Side-chain substitutions in a minibinder against a Xanthomonadales host attachment protein

An exposed β-strand offers backbone hydrogen bonds to almost any partner strand, so a specific binder must also suit the side chains around it. On the host attachment protein from Xanthomonadales, the target here, those surroundings mixed hydrophobic surface with charges of both signs. All structures and binding outcomes described below were computed, and none was measured.

Target sequence: MSNTWILVADAGRARLLELADSGRKLSEVACYTNPDARLPGKESTTDRPPTVNESMGGTRHAIEPHTSLREKTMERFAHLLNTALERGREEHRYESLVLVAPSRFLGALHGCMDKPLRDRVVEEVHHDYTALSVAELRERLPTKLFL

Starting sequence of the 94-residue minibinder: SVRILRYKVEMSGDKSEHRQAFKVKVKKEGIVIMKRIKEPGQKELSEEAEEAFNEARHVVIDYLQDNRDDKPAEYPVKIRITKDNEVEIEITEV

Computed backbone of the complex, before any changes:
């Protein structure tokens, strides 16, 4: 039987697991952390008290470079993960790929995923399971993967 | 040089010593990649031990991200959970 790789990820971290031995052995083979995935509630832009008389609010500096930077950082992280998945595919480390991530991050992964890699995806789970233990992942993922 | 990080964990039922080894890369963007060095025949970990290793991996990541410079680097990392409920993390800097 072939191996399955399971990527469990969000914009800030990813865990790559290998399911081998006909679904009996699940082990984590890599993990990745993206330091630029700043969680909401950051504080930052203290440098900008707005000047008066800009339209409404006056005091509001509504521009959010952090939002645009956050999106670029997420896409860069997704590209790095796709590169790792492609290497595994080229090296024949797996035949089937499972993606587990929030919908927004799945979109980022798909945005830079080519057809040969996309053709390996047999299941997508639209949840952020990055904090789950391996045992908890076994409980939440489709049971057919472990049979 | 070698850096050692140690801290206590709460483990009540598992009295075994456990070990995991990793090759850790820090990219210039600050992304940390921990790739486990595969060991044949390894046993399933207890839930307590698995949770302890998960936390230890976060400790390594936080340490390297807080102490990174602007150049990429690679570190061998060994994580050991002792019978005395301590986590010992060994980071080899070359």
């Amino acid at each position: 039987m072939s191996n399955t790789w399971i990527l469990v990820a969000d914009a800030g971290r990813a865990r790559l697991l290998e399911l081998a031995d006909s679904g009996r052995k699940l082990s984590e083979v890599a993990c990745y952390t993206n330091p630029d995935a700043r969680l909401p509630g950051k504080e930052s832009t203290t440098d900008r008290p707005p000047t008066v008389n800009e339209s409404m609010g006056g005091t509001r500096h509504a521009i959010e470079p952090h939002t645009s930077l956050r999106e670029k950082t997420m896409e860069r992280f997704a590209h790095l993960l796709n590169t790792a998945l492609e290497r595994g595919r080229e090296e024949h480390r797996y035949e089937s790929l499972v993606l587990v991530a929030p919908s927004r991050f799945l979109g980022a992964l798909h945005g830079c995923m080519d057809k040969p890699l996309r053709d390996r995806v047999v299941e997508e789970v639209h949840h952020d399971y990055t904090a789950l233990s391996v045992a908890e992942l076994r409980e939440r993922l489709p049971t057919k993967l472990f049979l | 040089s070698v850096r050692i990080l140690r801290y206590k964990v709460e483990m009540s039922g598992d009295k075994s010593e456990h070990r995991q080894a990793f090759k850790v890369k820090v990219k210039k963007e600050g992304i940390v990649i921990m790739k486990r060095i595969k060991e044949p025949g390894q046993k399933e970990l207890s839930e307590e031990a698995e949770e302890a290793f998960n936390e230890a991996r976060h400790v390594v990541i936080d340490y390297l991200q807080d102490n990174r410079d602007d150049k990429p680097a690679e570190y061998p990392v060994k994580i050991r959970i002792t019978k005395d409920n301590e986590v010992e993390i060994e980071i080899t800097e070359v």

In the starting design, Val32, Met34 and Arg36 in the binder's third strand paired with the backbone of target Thr33, Cys31 and Val29. The binder's first helix lay alongside, reaching target Glu28, Thr33 and Val134. This design served as the initial running best, and each mutant was built on and compared with the running best at that point.

With p.Ile33Val/p.Glu50Phe, the binder was expected to bind less tightly. Binder Ile33, in the third strand, had rested against target Tyr32, while Glu50, in the helix, had touched target Ser133 and Val134 and hydrogen-bonded to the latter's backbone. The mutant could not be placed reliably, and either the shortened strand residue or the loss of the carboxylate might have been responsible.

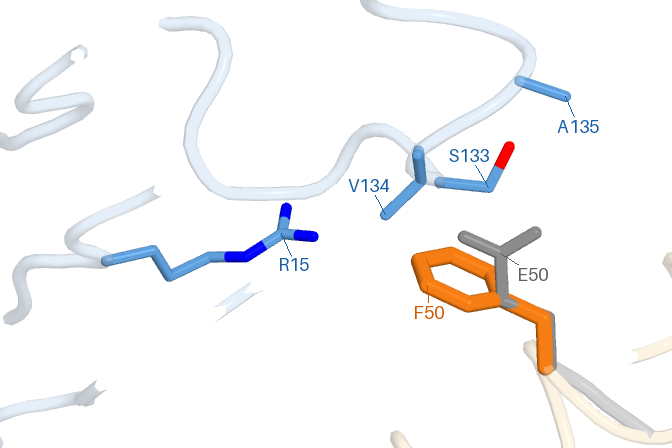
Binder p.Glu50Phe is overlaid on the earlier pose, with the old side chain gray, the new one orange, and target Arg15, Ser133, Val134 and Ala135 blue. These views use one predicted model apiece and draw its polar contacts as dashes; the text goes by what most predictions agree on, which may be fewer bonds.

Judged against the running best, the predicted hold of p.Gly30Asp/p.Lys35Trp was looser. Both third-strand positions had been peripheral, with Gly30 grazing target Thr33 and Pro35, and Lys35 grazing target Val29 and Ala30. Added bulk may have disturbed the strand, but no dependable complex emerged to show this.

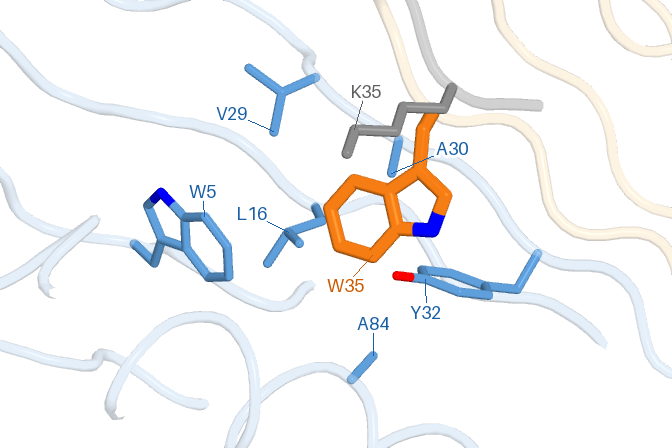
Binder p.Lys35Trp is shown near target Val29, Ala30 and Tyr32.

The computed effect of p.Gly30Leu/p.Val32Phe on binding was unfavorable. Binder Val32 had paired with target Thr33 through its backbone, with Gly30 close by. The mutant's placement was uncertain, though two large side chains could plausibly have crowded this end of the pairing.

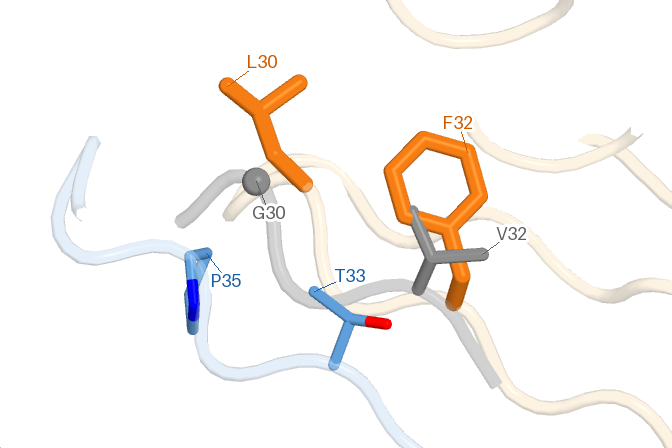
Binder p.Gly30Leu/p.Val32Phe is shown with target Thr33 and Pro35.

When p.Gly30Ala was modeled, the complex was destabilized. A single added methyl group left the binder without a well-defined position. The faint contact of Gly30 with target Thr33 and Pro35 did not explain this, but the site may have needed glycine's small size or its unusual backbone freedom.

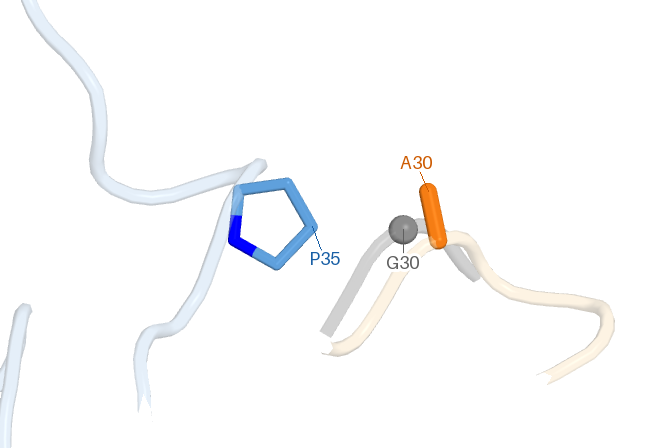
Binder p.Gly30Ala is shown beside target Pro35.

With p.Glu50Val applied, binding was predicted to be reduced, and no trustworthy arrangement was obtained. A valine side chain could not reproduce the glutamate's hydrogen bond to the backbone of target Val134, and its β-branching was also less suited to a helix. Either property might have contributed.

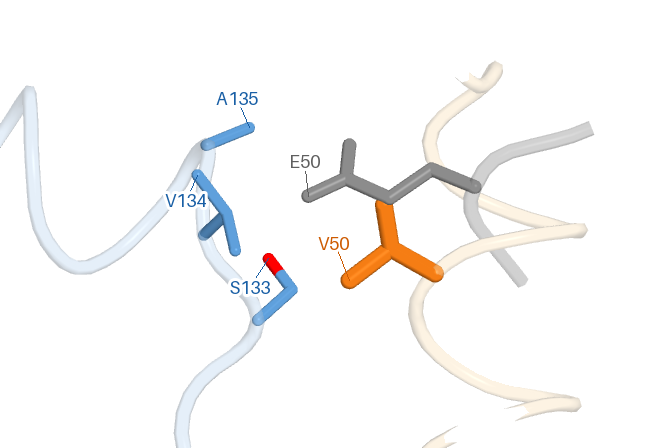
Binder p.Glu50Val is shown with target Ser133, Val134 and Ala135.

With p.Gly30Val/p.Val32Trp, the model suggested less avid binding. Larger residues again replaced the glycine near target Pro35 and the valine paired with target Thr33, and the geometry was unresolved. Because alanine at binder position 30 had been costly by itself, the tryptophan could not be singled out.

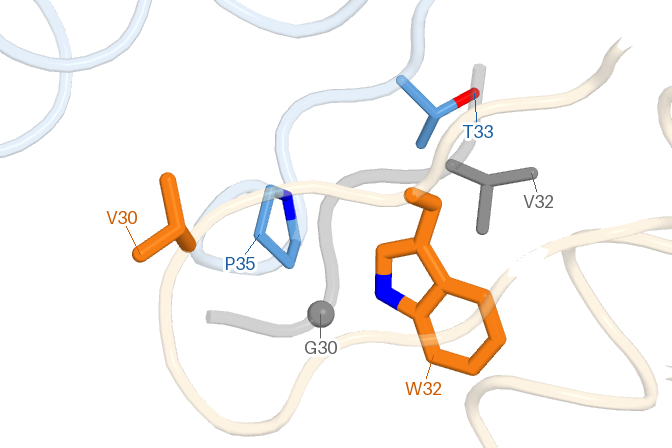
Binder p.Gly30Val/p.Val32Trp is shown with target Thr33 and Pro35.

With p.Lys27Arg/p.Ile33Lys, the binder was expected to bind less tightly. Lys27, in the binder's second strand, had leaned on target Leu80, and binder Ile33 on target Tyr32. An extra charge beside this hydrophobic surface may have been costly to desolvate, although the mutant gave no reliable structure in which to check.

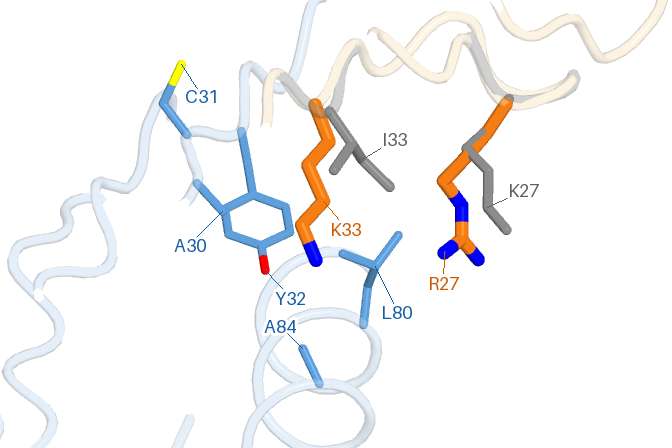
Binder p.Lys27Arg/p.Ile33Lys is overlaid on the earlier pose near target Tyr32 and Leu80.

Judged against the running best, the predicted hold of p.Arg57Met was much firmer. In the binder's helix, Arg57 had formed a salt bridge with target Glu28, whereas methionine settled against target Ala30 and Cys31. Elsewhere, binder Arg36 gained a hydrogen bond to the backbone of target Glu28, and binder His58 met target Arg15 and hydrogen-bonded to target Glu28. A flexible nonpolar side chain apparently suited this patch better and let the helix reseat. This mutant became the running best.

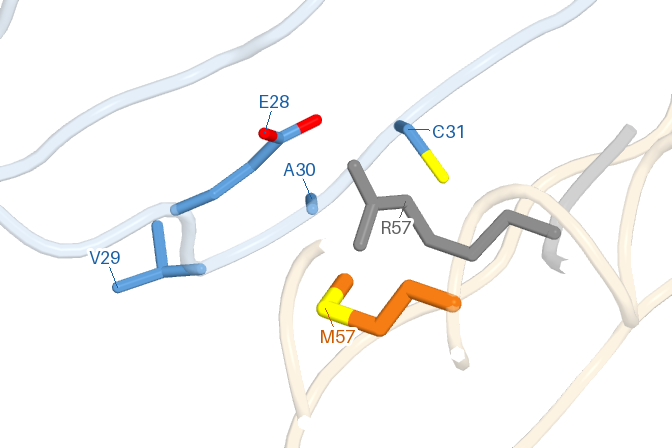
Binder p.Arg57Met is shown with target Glu28, Val29, Ala30 and Cys31.

The computed effect of p.Met34Glu/p.Glu50Asp on binding was strongly unfavorable. Binder Met34 had paired with the backbone of target Cys31, and binder Glu50 by now lay against target Ser27. No credible placement remained. A carboxylate in the middle of the paired strand was a plausible cause, but its effect was not separated from that of shortening Glu50.

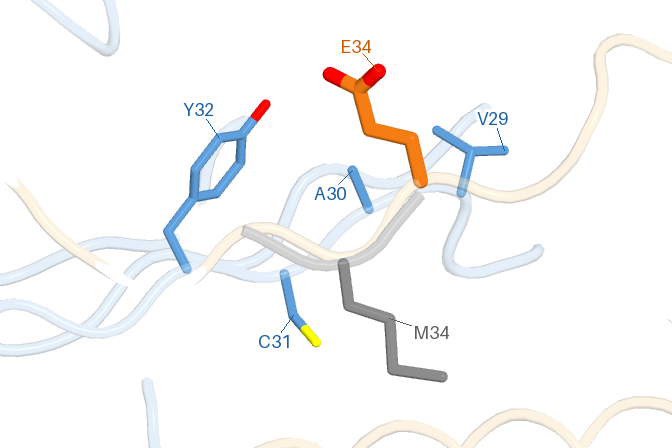
Binder p.Met34Glu is overlaid on the earlier pose beside target Val29, Ala30, Cys31 and Tyr32.

When p.Ile31Leu was modeled, the complex was greatly destabilized. Like isoleucine, this third-strand leucine touched target Phe77 and Leu80, and it also reached target Pro35. Binder Glu51 gained contact with target Val134, while binder Lys27 lost target Leu80. These shifts hardly explained so large a penalty, which may have reflected the shape and strand preference of β-branched isoleucine.

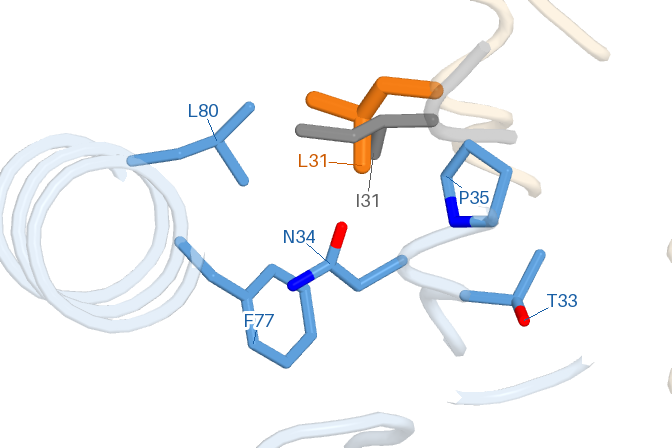
Binder p.Ile31Leu is shown among target Pro35, Phe77 and Leu80.

With p.Glu50Asn applied, binding was predicted to be reduced. The helix residue exchanged its contact with target Ser27 for a hydrogen bond to the backbone of target Leu26, and binder Asp66 gained a salt bridge with target Arg38. These additions seemingly did not make up for the glutamate's reach or charge.

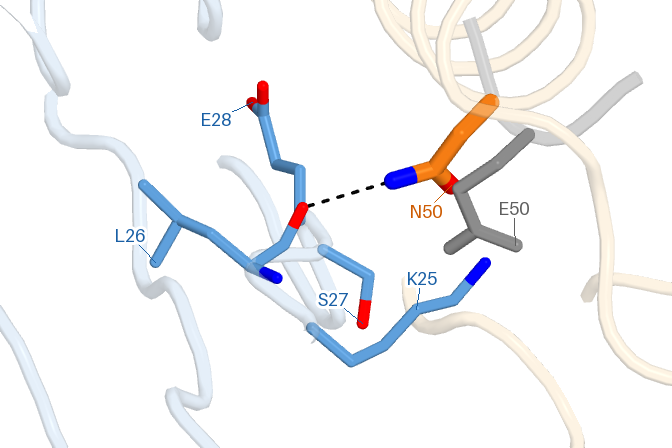
Binder p.Glu50Asn is shown with target Lys25, Leu26, Ser27 and Glu28.

With p.Glu29Asp/p.Asn54Arg, the model suggested less avid binding. The shortened loop residue at binder position 29 drew back from target Arg76. In the helix, Asn54 had only brushed target Glu28 and Val134, whereas arginine brought positive charge close to target Arg15. Binder His58 lost target Arg15 and Glu28, and binder Ile61 lost target Tyr32, although binder Asp62 gained a salt bridge with target Arg38. Repulsion may have displaced the helix.

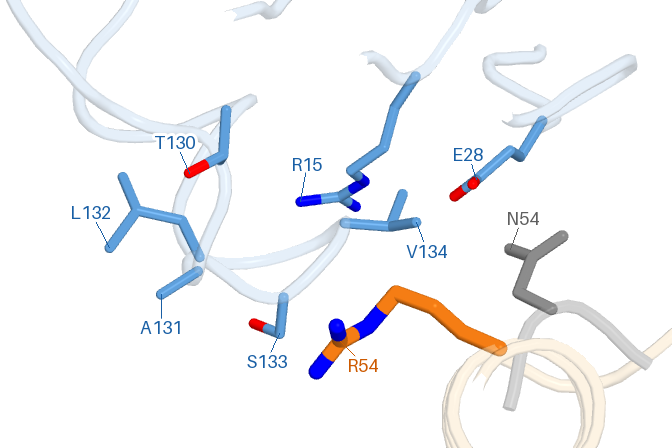
Binder p.Asn54Arg is shown near target Arg15, Glu28 and Val134.

With p.Val32Asn, the binder was expected to bind less tightly. Asparagine preserved the backbone pairing with target Thr33 and added a hydrogen bond to the same residue, so the contacts did not account for the loss. Its lower strand propensity may have outweighed the new bond.

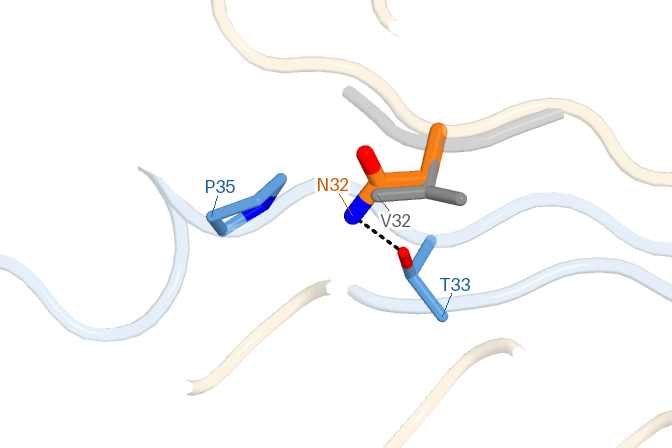
Binder p.Val32Asn is shown with target Thr33 and Pro35.

Judged against the running best, the predicted hold of p.Glu29Asp/p.Lys35Glu was firmer. Lys35, in the binder's third strand, had sat near the like charge of target Arg87, and glutamate turned that encounter into a salt bridge. Binder Asp29 kept the loop against target Arg76, and binder Met57 gained contact with target Glu28. Charge reversal offered a reasonable explanation, although neither substitution was tested alone. Both were carried forward in the running best.

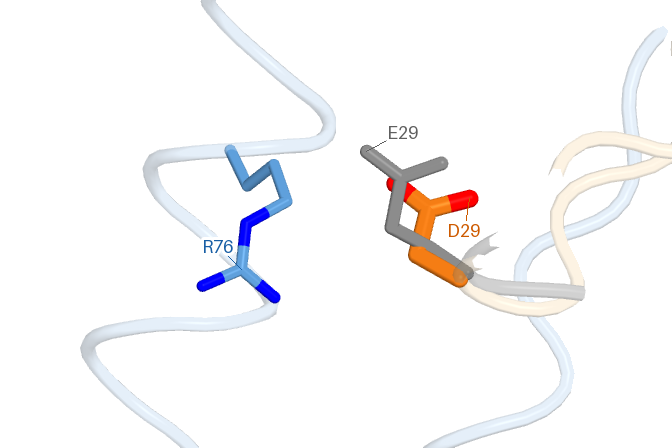
Binder p.Glu29Asp is shown beside target Arg76.

The computed effect of p.Asn54Ser/p.Glu74Lys on binding was strongly favorable. Binder Asn54 had lain against target Glu28 and Val134, and the smaller serine both touched that glutamate and hydrogen-bonded to it. Binder Glu51 gained contact with target Ser133 and a hydrogen bond to the backbone of target Val134, while binder Glu44 reached target Lys25. Position 74, in the binder's fourth strand, had no persistent target contact before or after. Serine may have let the helix sit closer, but a longer-range effect of the lysine could not be excluded. Both substitutions entered the running best.

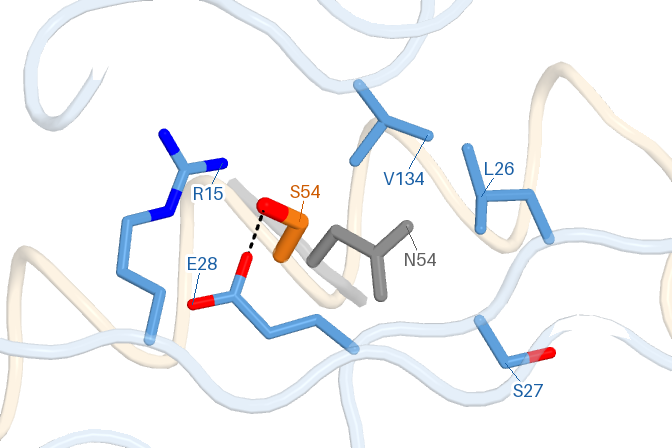
Binder p.Asn54Ser is shown with target Arg15, Glu28 and Val134.

When p.Met34Tyr/p.Glu35Asp was modeled, the complex was severely destabilized. Binder Met34 had both paired with and rested against target Cys31, and binder Glu35 had bridged to target Arg87. The ring may have been too bulky or the aspartate too short, but the mutant's position was too uncertain to tell.

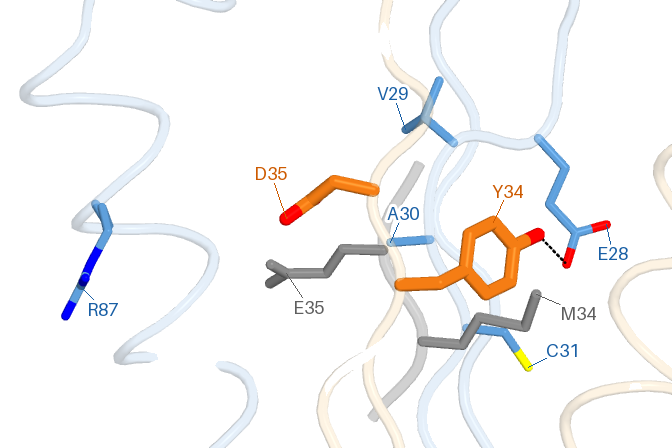
Binder p.Met34Tyr/p.Glu35Asp is shown near target Ala30, Cys31 and Arg87.

With p.Ile33Ala/p.His58Tyr applied, binding was predicted to be reduced. Alanine in the binder's strand still touched target Tyr32 but no longer reached target Leu80. Tyrosine in the helix kept the hydrogen bond to target Arg15 and met target Arg13, but gave up histidine's bond to target Glu28 and its contact with target Cys31. Binder Glu35 gained contact with target Ala30 and a hydrogen bond to target Tyr32, apparently too little to compensate.

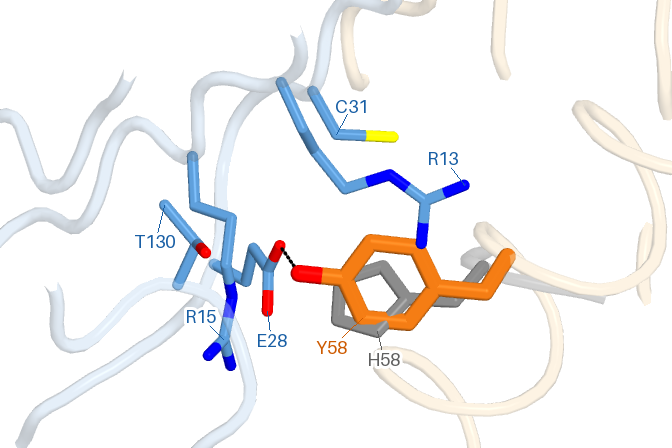
Binder p.His58Tyr is shown with target Arg13, Arg15, Glu28 and Cys31.

With p.Lys38Arg/p.Ala56Val, the model suggested binding much as before. The binder's loop residue 38 went from skimming target Glu18 to skimming target Val29, and helix residue 56 made no lasting target contact in either form. Binder Glu44 gained a salt bridge with target Lys25, and binder Glu51 a hydrogen bond to target Ser133, without evident benefit. Neither substitution was retained.

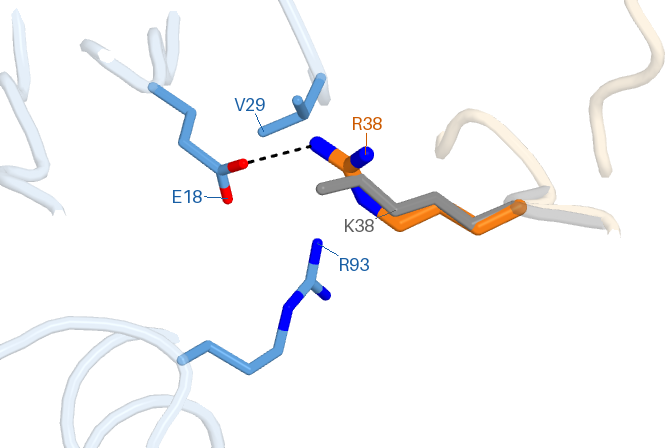
Binder p.Lys38Arg is shown near target Glu18, Val29 and Arg93.

The best design overall carried p.Glu29Asp/p.Lys35Glu/p.Asn54Ser/p.Arg57Met/p.Glu74Lys. It was predicted to bind far better than the starting design, and its interface was modeled with confidence.

Final sequence: SVRILRYKVEMSGDKSEHRQAFKVKVKKDGIVIMERIKEPGQKELSEEAEEAFSEAMHVVIDYLQDNRDDKPAKYPVKIRITKDNEVEIEITEV

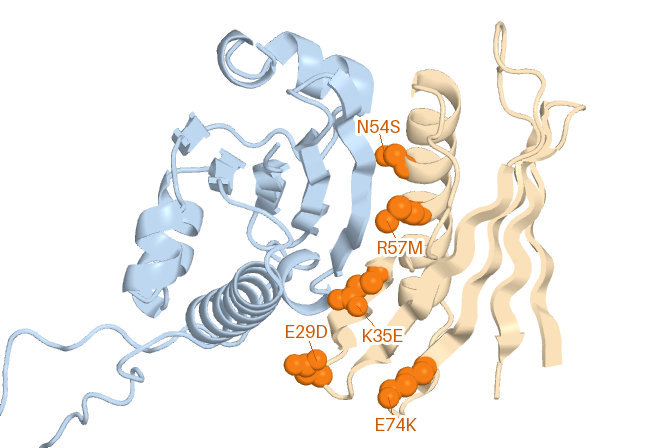
The final complex is shown with the target pale blue, the binder pale orange, and side chains that differ from the start as orange spheres.

Taken together, the predictions favored a binder strand whose Val32, Met34 and Arg36 paired with target Thr33, Cys31 and Val29. Along that strand they favored glycine at position 30, isoleucines at 31 and 33 against target Phe77, Leu80 and Tyr32, and glutamate at 35 opposite target Arg87. Nearby, binder Lys27 covered target Leu80, and binder Asp29 formed a salt bridge with target Arg76.

On the binder's helix, the predictions favored nonpolar methionine at 57 over target Ala30 and Cys31, small polar serine at 54 beside target Glu28, and histidine at 58 bonded to target Arg15 and Glu28. Glutamate was preferred at 50, where it finally engaged target Lys25 and Ser27. Binder Glu51 added hydrogen bonds to the backbone of target Val134 and Ala135, and binder Asp62 bridged to target Arg13 and Arg38.

Single substitutions argued against enlarging binder Gly30, exchanging Ile31 for leucine or Val32 for asparagine, and replacing Glu50 with a shorter neutral residue. Paired substitutions argued, less conclusively, against aromatic bulk at binder positions 32, 34 and 58, charge at 33 or 34, a smaller residue at 33, and positive charge facing the target's arginines.